User: A loop proline, with a phenylalanine close by on either side, marks this site on a MobA-like NTP transferase domain-containing protein from Hyphomicrobiales.

The target sequence is: MTNKQELSDQFAKPDISVAIIILAAGRSSRMSPEAGHKLLSTFDGVPLVRRMALRAIESKAIGIYAVTGFRHKQIEACLVGLDMTIAFNPAFASGLSSSLSVGLNIPGVTDHNGVLILLADMPSITTHNLDQLIDAFATSKGRSIVRAAHAGTSGNPVILPNGLYAQALTLTGDRGARTLIENCDLDIIEVDIGEAAIVDVDTQSDLQMLGGVPSAR

The starting 66-residue minibinder is: MSEEEEELRRIAEENLENLRETLEESGYSPEEVLRIYREVFGKQHGEEQAEELVRELEREIEELQQ

Here is the predicted structure of the unmutated complex.
């Protein structure tokens, strides 16, 4: 082999690569104190955060990353053995934007054409849904924002093109990427993935309605 | 005081409250924690304000280690 670049071009790396950052740093403040952390709640015996990580790993994304914060040791224990990189955000109290910033600063993440931001508390997002978003991003040649939606209502996840990474690092508060998306000039492709785009677990009632079992603690 | 100064003070209080829990639970070194704070807050609020926050956190870490 005399030309590594020529070989790389022949072996089917996607022309448009996407990393997934799973945001798993939040406090779970609306669950009861005895219920434990919502991301430790189980669906068919598997913790929610692990279910979401497995779905991300099985998707078309090239690199899988998670940002932990509140109760990070317990959350990280749920991710043992998975092919992913985990970073701890000690500033998790500063809002969702701080966790996104930590995620974007994980080595390798910004080498991709886009980053899919996956909130770990959305149990209805499937690998198929992730692939729908990644395919739409690839169709735009990595130039458009992709946003999941349901019946005209914008939701999550979103894919940010790499041209937005610097601006994303300056975000503050809990709005995540929403402010950035509202204020940029890039095209937005909305992909209807059904109710999965808008359903999250915030309270114990939400958890039970979605078939989850709270963790003991 | 300005809205920005008020926000930074609130952020500092929340992070100091969490800092003790973080260091007790994590196994992360104080230096690694402070580096992440500096990096995140530097991008969000500017380097001068991030260094002020980091100095507050450094003092708290020093007290916890006594």
């Amino acid at each position: 082999m005399t030309n590594k670049q020529e070989l790389s071009d022949q072996f089917a790396k996607p022309d448009i690569s996407v990393a997934i950052i799973i945001l798993a740093a939040g406090r779970s403040s609306r669950m009861s104190p005895e219920a434990g952390h919502k991301l430790l709640s189980t669906f068919d015996g598997v913790p929610l955060v692990r279910r979401m990580a497995l779905r991300a790993i099985e998707s078309k994304a090239i690199g899988i990353y998670a940002v932990t914060g509140f109760r990070h040791k317990q959350i990280e224990a749920c991710l043992v053995g998975l092919d992913m990189t985990i970073a701890f955000n000690p500033a998790f109290a500063s809002g969702l934007s701080s966790s996104l910033s930590v995620g974007l600063n994980i080595p390798g993440v910004t080498d991709h054409n886009g980053v899919l931001i996956l909130l770990a508390d959305m149990p209805s997002i499937t690998t198929h849904n992730l692939d729908q978003l990644i395919d739409a991003f690839a169709t735009s040649k990595g130039r458009s924002i992709v946003r999941a939606a349901h019946a005209g209502t914008s939701g999550n996840p979103v894919i940010l093109p790499n041209g937005l990474y610097a601006q994303a690092l300056t975000l503050t508060g809990d709005r995540g990427a929403r402010t950035l998306i509202e204020n940029c000039d890039l095209d937005i492709i909305e992909v209807d993935i059904g109710e999965a785009a808008i359903v999250d677990v915030d309270t114990q009632s939400d958890l039970q309605m979605l078939g989850g079992v709270p963790s003991a603690r | 005081m300005s809205e920005e100064e008020e926000e930074l003070r609130r952020i500092a209080e929340e992070n100091l409250e969490n800092l003790r829990e973080t260091l007790e639970e994590s196994g992360y070194s104080p230096e690694e924690v402070l580096r992440i704070y500096r990096e995140v807050f530097g991008k969000q609020h500017g380097e001068e304000q991030a260094e002020e926050l980091v100095r507050e956190l450094e003092r708290e870490i020093e007290e916890l280690q006594q």

How do they fit together?

Reply: All structures and binding changes here are computed predictions, not laboratory measurements. The binder's first helix lies against target Phe88, Phe92 and Ser94. Its second helix crosses target Pro90 and reaches the helix bearing Ser98 and Asn105. Each variant is compared with the parent, the best design so far.

User: If we swap in Tyr28→Asp and Lys43→Leu, does the binder hold onto the target any differently?

Reply: Yes, it is predicted to hold on better, and this variant becomes the parent. In the binder's loop, Tyr28 rests on target Phe88, whereas Asp28 hydrogen-bonds to His72 and forms a salt bridge with Lys73. On the second helix, position 43 moves from target Leu169 to Ser101 and Asn105. An acid plausibly suits the basic patch, but the two substitutions share the credit.

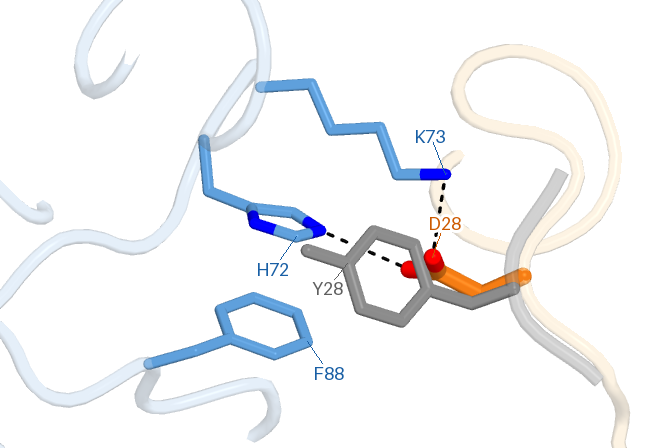
Tyr28→Asp is shown with the old binder laid onto the new pose, the old side chain gray, the new one orange, and target His72, Lys73 and Phe88 blue. These views use one predicted model apiece and draw its polar contacts as dashes; the text follows the consensus of the predictions, so the two can differ.

User: So if I introduce Asn18→Ala, does binding go down?

Reply: No, predicted binding goes up sharply, and Ala18 is carried forward. In the parent, Asn18 on the first helix touches target Phe92 and Ala93. Alanine keeps only Phe92, while binder Glu14 gains a hydrogen bond to target Ser94 and binder Gln44 loses one to the Leu171 backbone. A methyl group probably fits against the aromatic ring more easily than a polar amide.

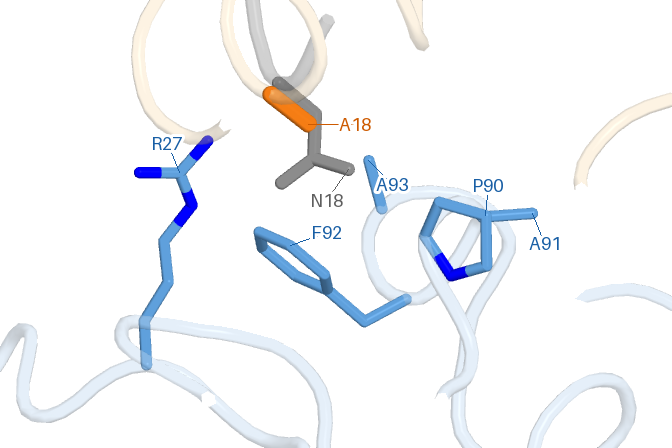
Asn18→Ala is shown with target Arg27, Phe92 and Ala93.

User: Does Val33→Ile push affinity up or down?

Reply: Down, and far down in the prediction, so the parent stays. Val33 on the second helix only grazes target Pro90, while isoleucine presses against it. The bond from binder Glu14 to Ser94 disappears, as does the contact of binder Ile36 with Phe88. The larger side chain, branched next to the backbone, may shift how the helix sits.

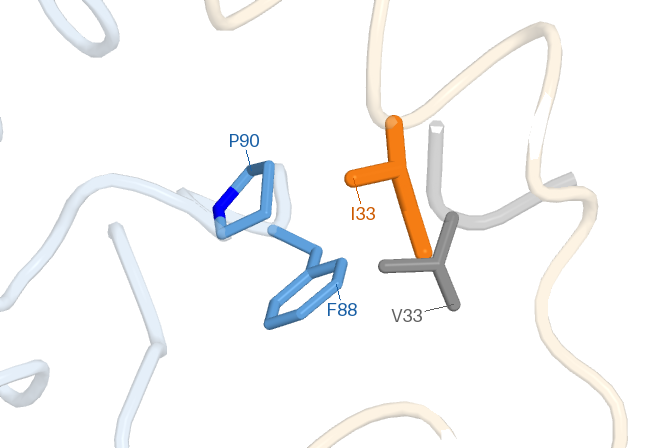
Val33→Ile is shown with target Phe88 and Pro90.

User: With Ala18→Phe, does the binder hold on any differently?

Reply: Yes, it is predicted to lose much of its hold, so Ala18 stays. Beyond target Phe92, the new ring reaches Arg27, Phe70 and Ala93. However, binder Glu21 loses its salt bridge to Arg27, and Glu14 its bond to Ser94. Bulk here seems to add contact at the expense of neighbouring polar pairs.

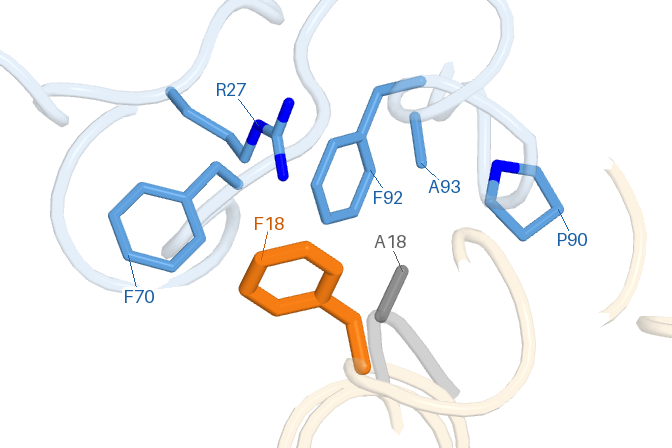
Ala18→Phe is shown with target Arg27, Phe70, Phe92 and Ala93.

User: If I introduce Tyr37→Trp, does binding go down?

Reply: Yes, computed binding drops steeply, and the parent keeps tyrosine. Both rings lie on target Pro90 and Ala91 from the second helix, but only tyrosine hydrogen-bonds to the Pro90 backbone. Binder Glu14 also lets go of Ser94. The tyrosine hydroxyl likely anchors the helix in a way tryptophan's ring nitrogen cannot copy.

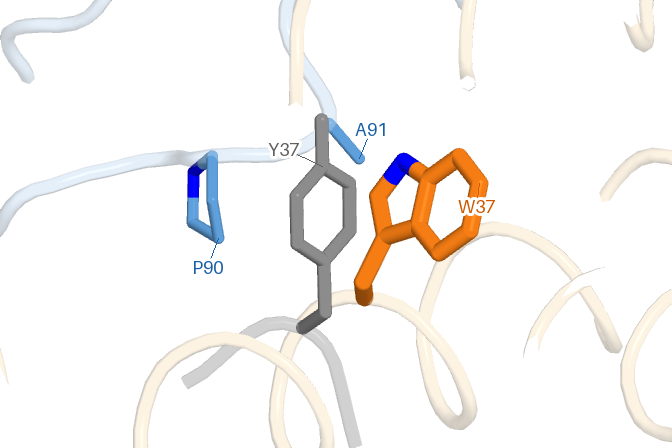
Tyr37→Trp is shown with target Pro90 and Ala91.

User: I'd like your opinion on whether Glu14→Ile with Val40→Leu pushes affinity up or down.

Reply: Down, by a large predicted margin, so neither is kept. On the first helix, Ile14 touches target Ala93 but cannot replace glutamate's hydrogen bond to Ser94. On the second, Val40 sits against target Ala91 and Val102, whereas leucine merely brushes Asn89, Ala91, Ser98 and Ser101. The lost bond, the looser fit or both could be responsible.

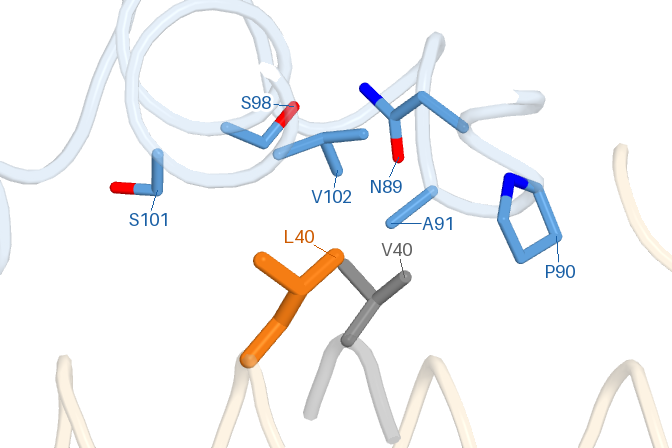
Val40→Leu is shown with target Asn89, Ala91, Ser98, Ser101 and Val102.

User: If we swap in Glu4→Arg and Ile36→Ala, does the hold change?

Reply: Yes, the modelled hold improves, and both substitutions join the parent. Position 4 on the first helix has no lasting target contact with either side chain. On the second helix, Ala36 meets target Phe88 and Pro90 as isoleucine does, and binder Glu21 gains contact with Phe70. A smaller residue may let the helix settle more comfortably, though an effect of the charge reversal cannot be excluded.

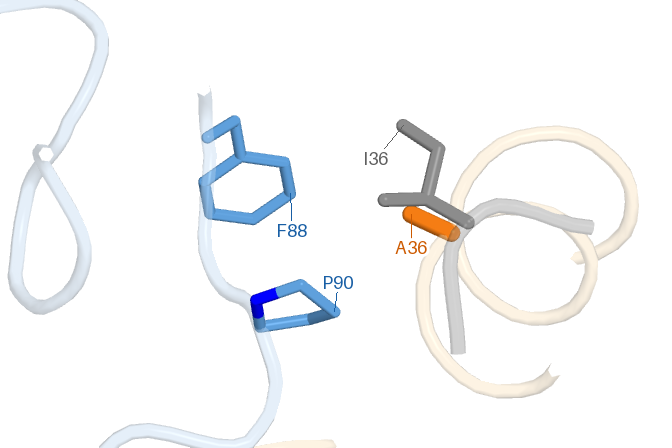
Ile36→Ala is shown with target Phe88 and Pro90.

User: So if I introduce Arg20→Lys and Thr22→Gln, does binding go down?

Reply: Yes, it is predicted to drop heavily, and the parent stands. Both positions are on the first helix, where Thr22 leans on target Phe88 and Arg20 has no stable partner on the target. The variant cannot be placed reliably, so its contacts offer no explanation.

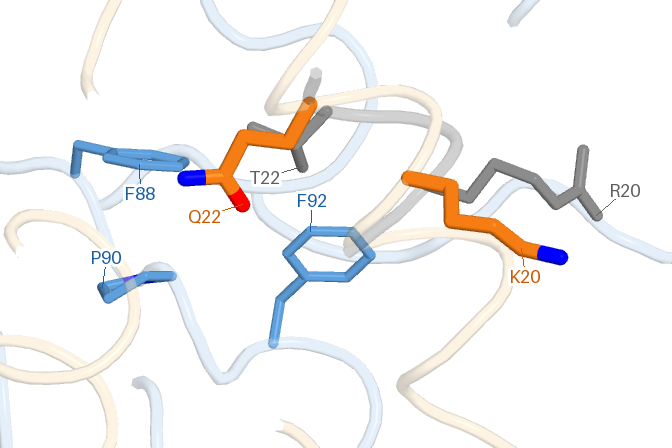
Thr22→Gln and Arg20→Lys are shown with target Phe88, Pro90 and Phe92.

User: Do Val33→Leu and Gln65→Met move affinity up or down?

Reply: Neither direction, it seems from the prediction, so the parent is unchanged. Leu33 rests on target Phe88 in place of valine's faint touch on Pro90. Position 65, on the third helix, makes no steady target contact either way. Leucine branches farther from the backbone than isoleucine, which suggests that shape matters more than size at position 33.

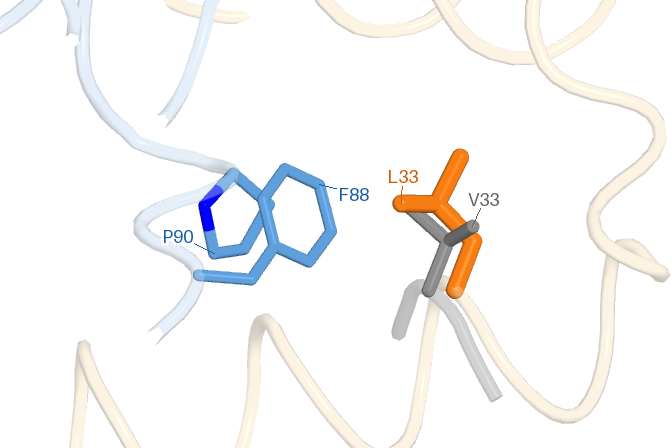
Val33→Leu is shown with target Phe88 and Pro90.

User: Does a variant with Thr22→Gln and Leu23→Val hold on any differently?

Reply: Yes, its expected hold is far weaker, and it is set aside. In the parent's first helix, Thr22 meets target Phe88, while Leu23 makes no consistent contact with the target. No dependable arrangement emerges for the variant, leaving the cause open.

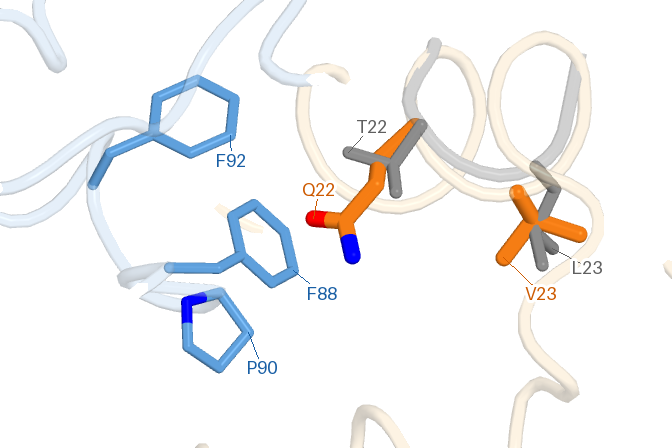
Thr22→Gln and Leu23→Val are shown with target Phe88, Pro90 and Phe92.

User: If I introduce Thr22→Gln alone, does binding go down?

Reply: Yes, predicted binding falls a long way, so Thr22 stays. Glutamine leaves target Phe88 to lie on Pro90 and hydrogen-bond to its backbone. Binder Glu21 and Ser26 lose their contacts with target Phe70 and Lys73, respectively. This substitution is harmful by itself, perhaps because the new bond does not make up for leaving Phe88 less covered.

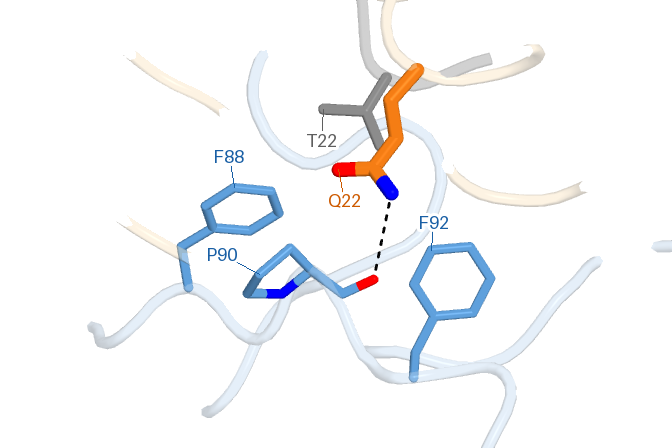
Thr22→Gln is shown with target Phe88, Pro90 and Phe92.

User: Which way does Thr22→Gln with Pro30→Leu push affinity?

Reply: Far down, by the prediction, and neither is carried forward. Pro30, on the parent's second helix, has no persistent target contact, while Thr22 has Phe88. The variant's placement is too uncertain to interpret, but Leu30 evidently does not rescue the glutamine.

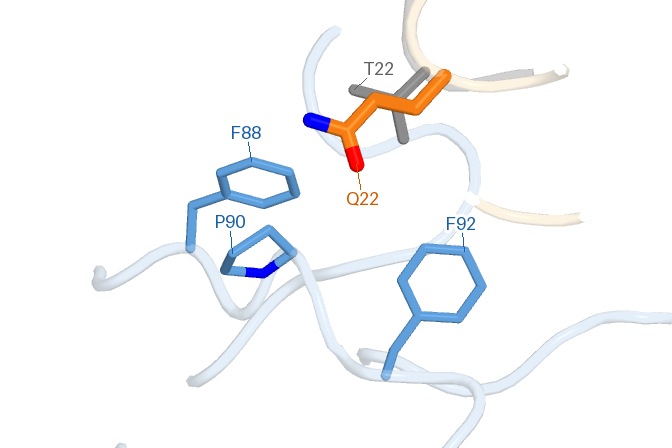
Thr22→Gln is drawn beside target Phe88, Pro90 and Phe92.

User: If we swap in Thr22→Gln together with Val33→Leu, is the hold any different?

Reply: Not really; it is predicted to be about the same, so the parent remains. Gln22 again leaves target Phe88 and bonds to the Pro90 backbone, this time also touching Phe92. Binder Leu33 trades valine's light contact with Pro90 for a place on Phe88. Leucine thus offsets a large penalty, plausibly by covering the ring that position 22 vacates.

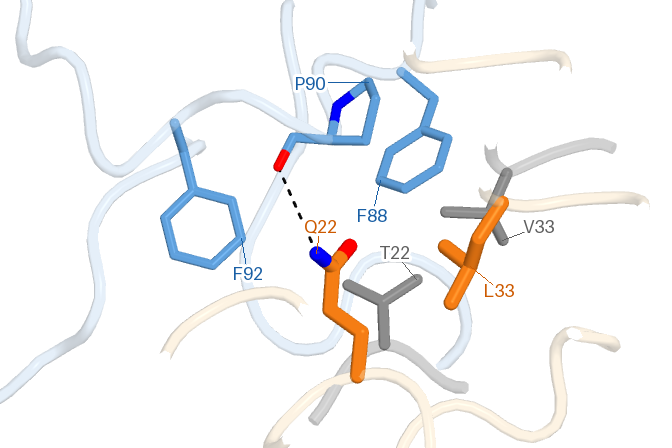
Thr22→Gln and Val33→Leu are shown with target Phe88, Pro90 and Phe92.

User: So if I introduce Glu14→Pro and Asp28→Ala, does binding go down?

Reply: Yes, modelled binding drops greatly, and both acids stay. Pro14 only skims target Ala93, without the hydrogen bond to Ser94, and proline can also distort a helix. In the binder's loop, Ala28 gives up the links to target His72 and Lys73. Two polar anchors go at once, so their separate costs are unknown.

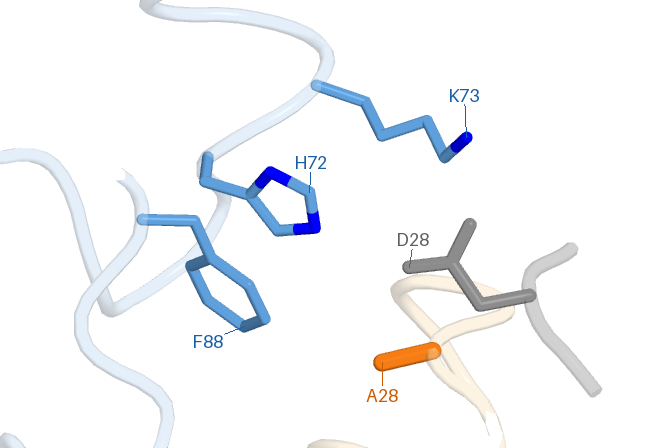
Asp28→Ala is shown with target His72, Lys73 and Phe88.

User: In your opinion, does Val40→His push affinity up or down?

Reply: Neither, as far as the prediction shows, and Val40 is retained. On the second helix, valine touches target Asn89 and Val102, while histidine lies on Pro90 and Ala91. Binder Glu14 and Asn15 lose their bonds to Ser94, but Asn15, Glu21 and Glu25 gain packing against target Ala91, Arg27 and Phe70, respectively. The gains and losses may roughly cancel.

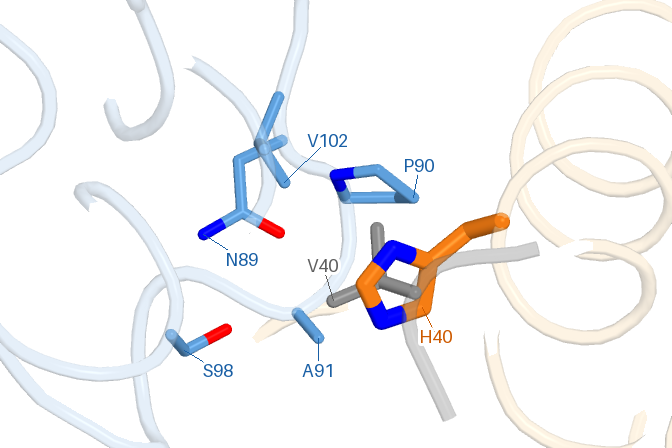
Val40→His is shown with target Asn89, Pro90, Ala91 and Val102.

User: Which design comes out best overall?

Reply: The one carrying Glu4→Arg, Asn18→Ala, Tyr28→Asp, Ile36→Ala and Lys43→Leu, which is predicted to bind far better than the start.

Its sequence is: MSEREEELRRIAEENLEALRETLEESGDSPEEVLRAYREVFGLQHGEEQAEELVRELEREIEELQQ

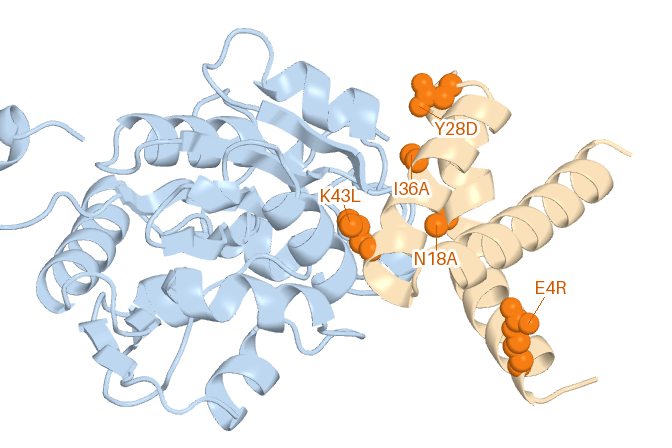
The whole final complex is shown with the target pale blue, the binder pale orange and the side chains that differ from the start as orange spheres.

User: What does this target want from a binder?

Reply: The predictions favor a close fit around target Phe88, Pro90 and Phe92. On the binder, that means small Ala18 against Phe92, Thr22 against Phe88, and Tyr37 bonding to the Pro90 backbone, with alanine sufficient at position 36.

Around that centre they favor polar partners: binder Asp28 for target His72 and Lys73, Glu21 for Arg27, and Glu14 and Asn15 for Ser94. Binder Val40, Leu43 and Gln44 meet the target helix running through Ser98 and Asn105, and histidine is tolerated at 40. Support for most of these outer positions comes from contacts or paired substitutions, so it is less certain.

The predictions disfavor phenylalanine at binder position 18, isoleucine at 33, tryptophan at 37, and glutamine at 22 unless Leu33 accompanies it. They also disfavor Ile14 paired with Leu40, and Pro14 paired with Ala28. On this surface, an added contact is worth judging by what it displaces.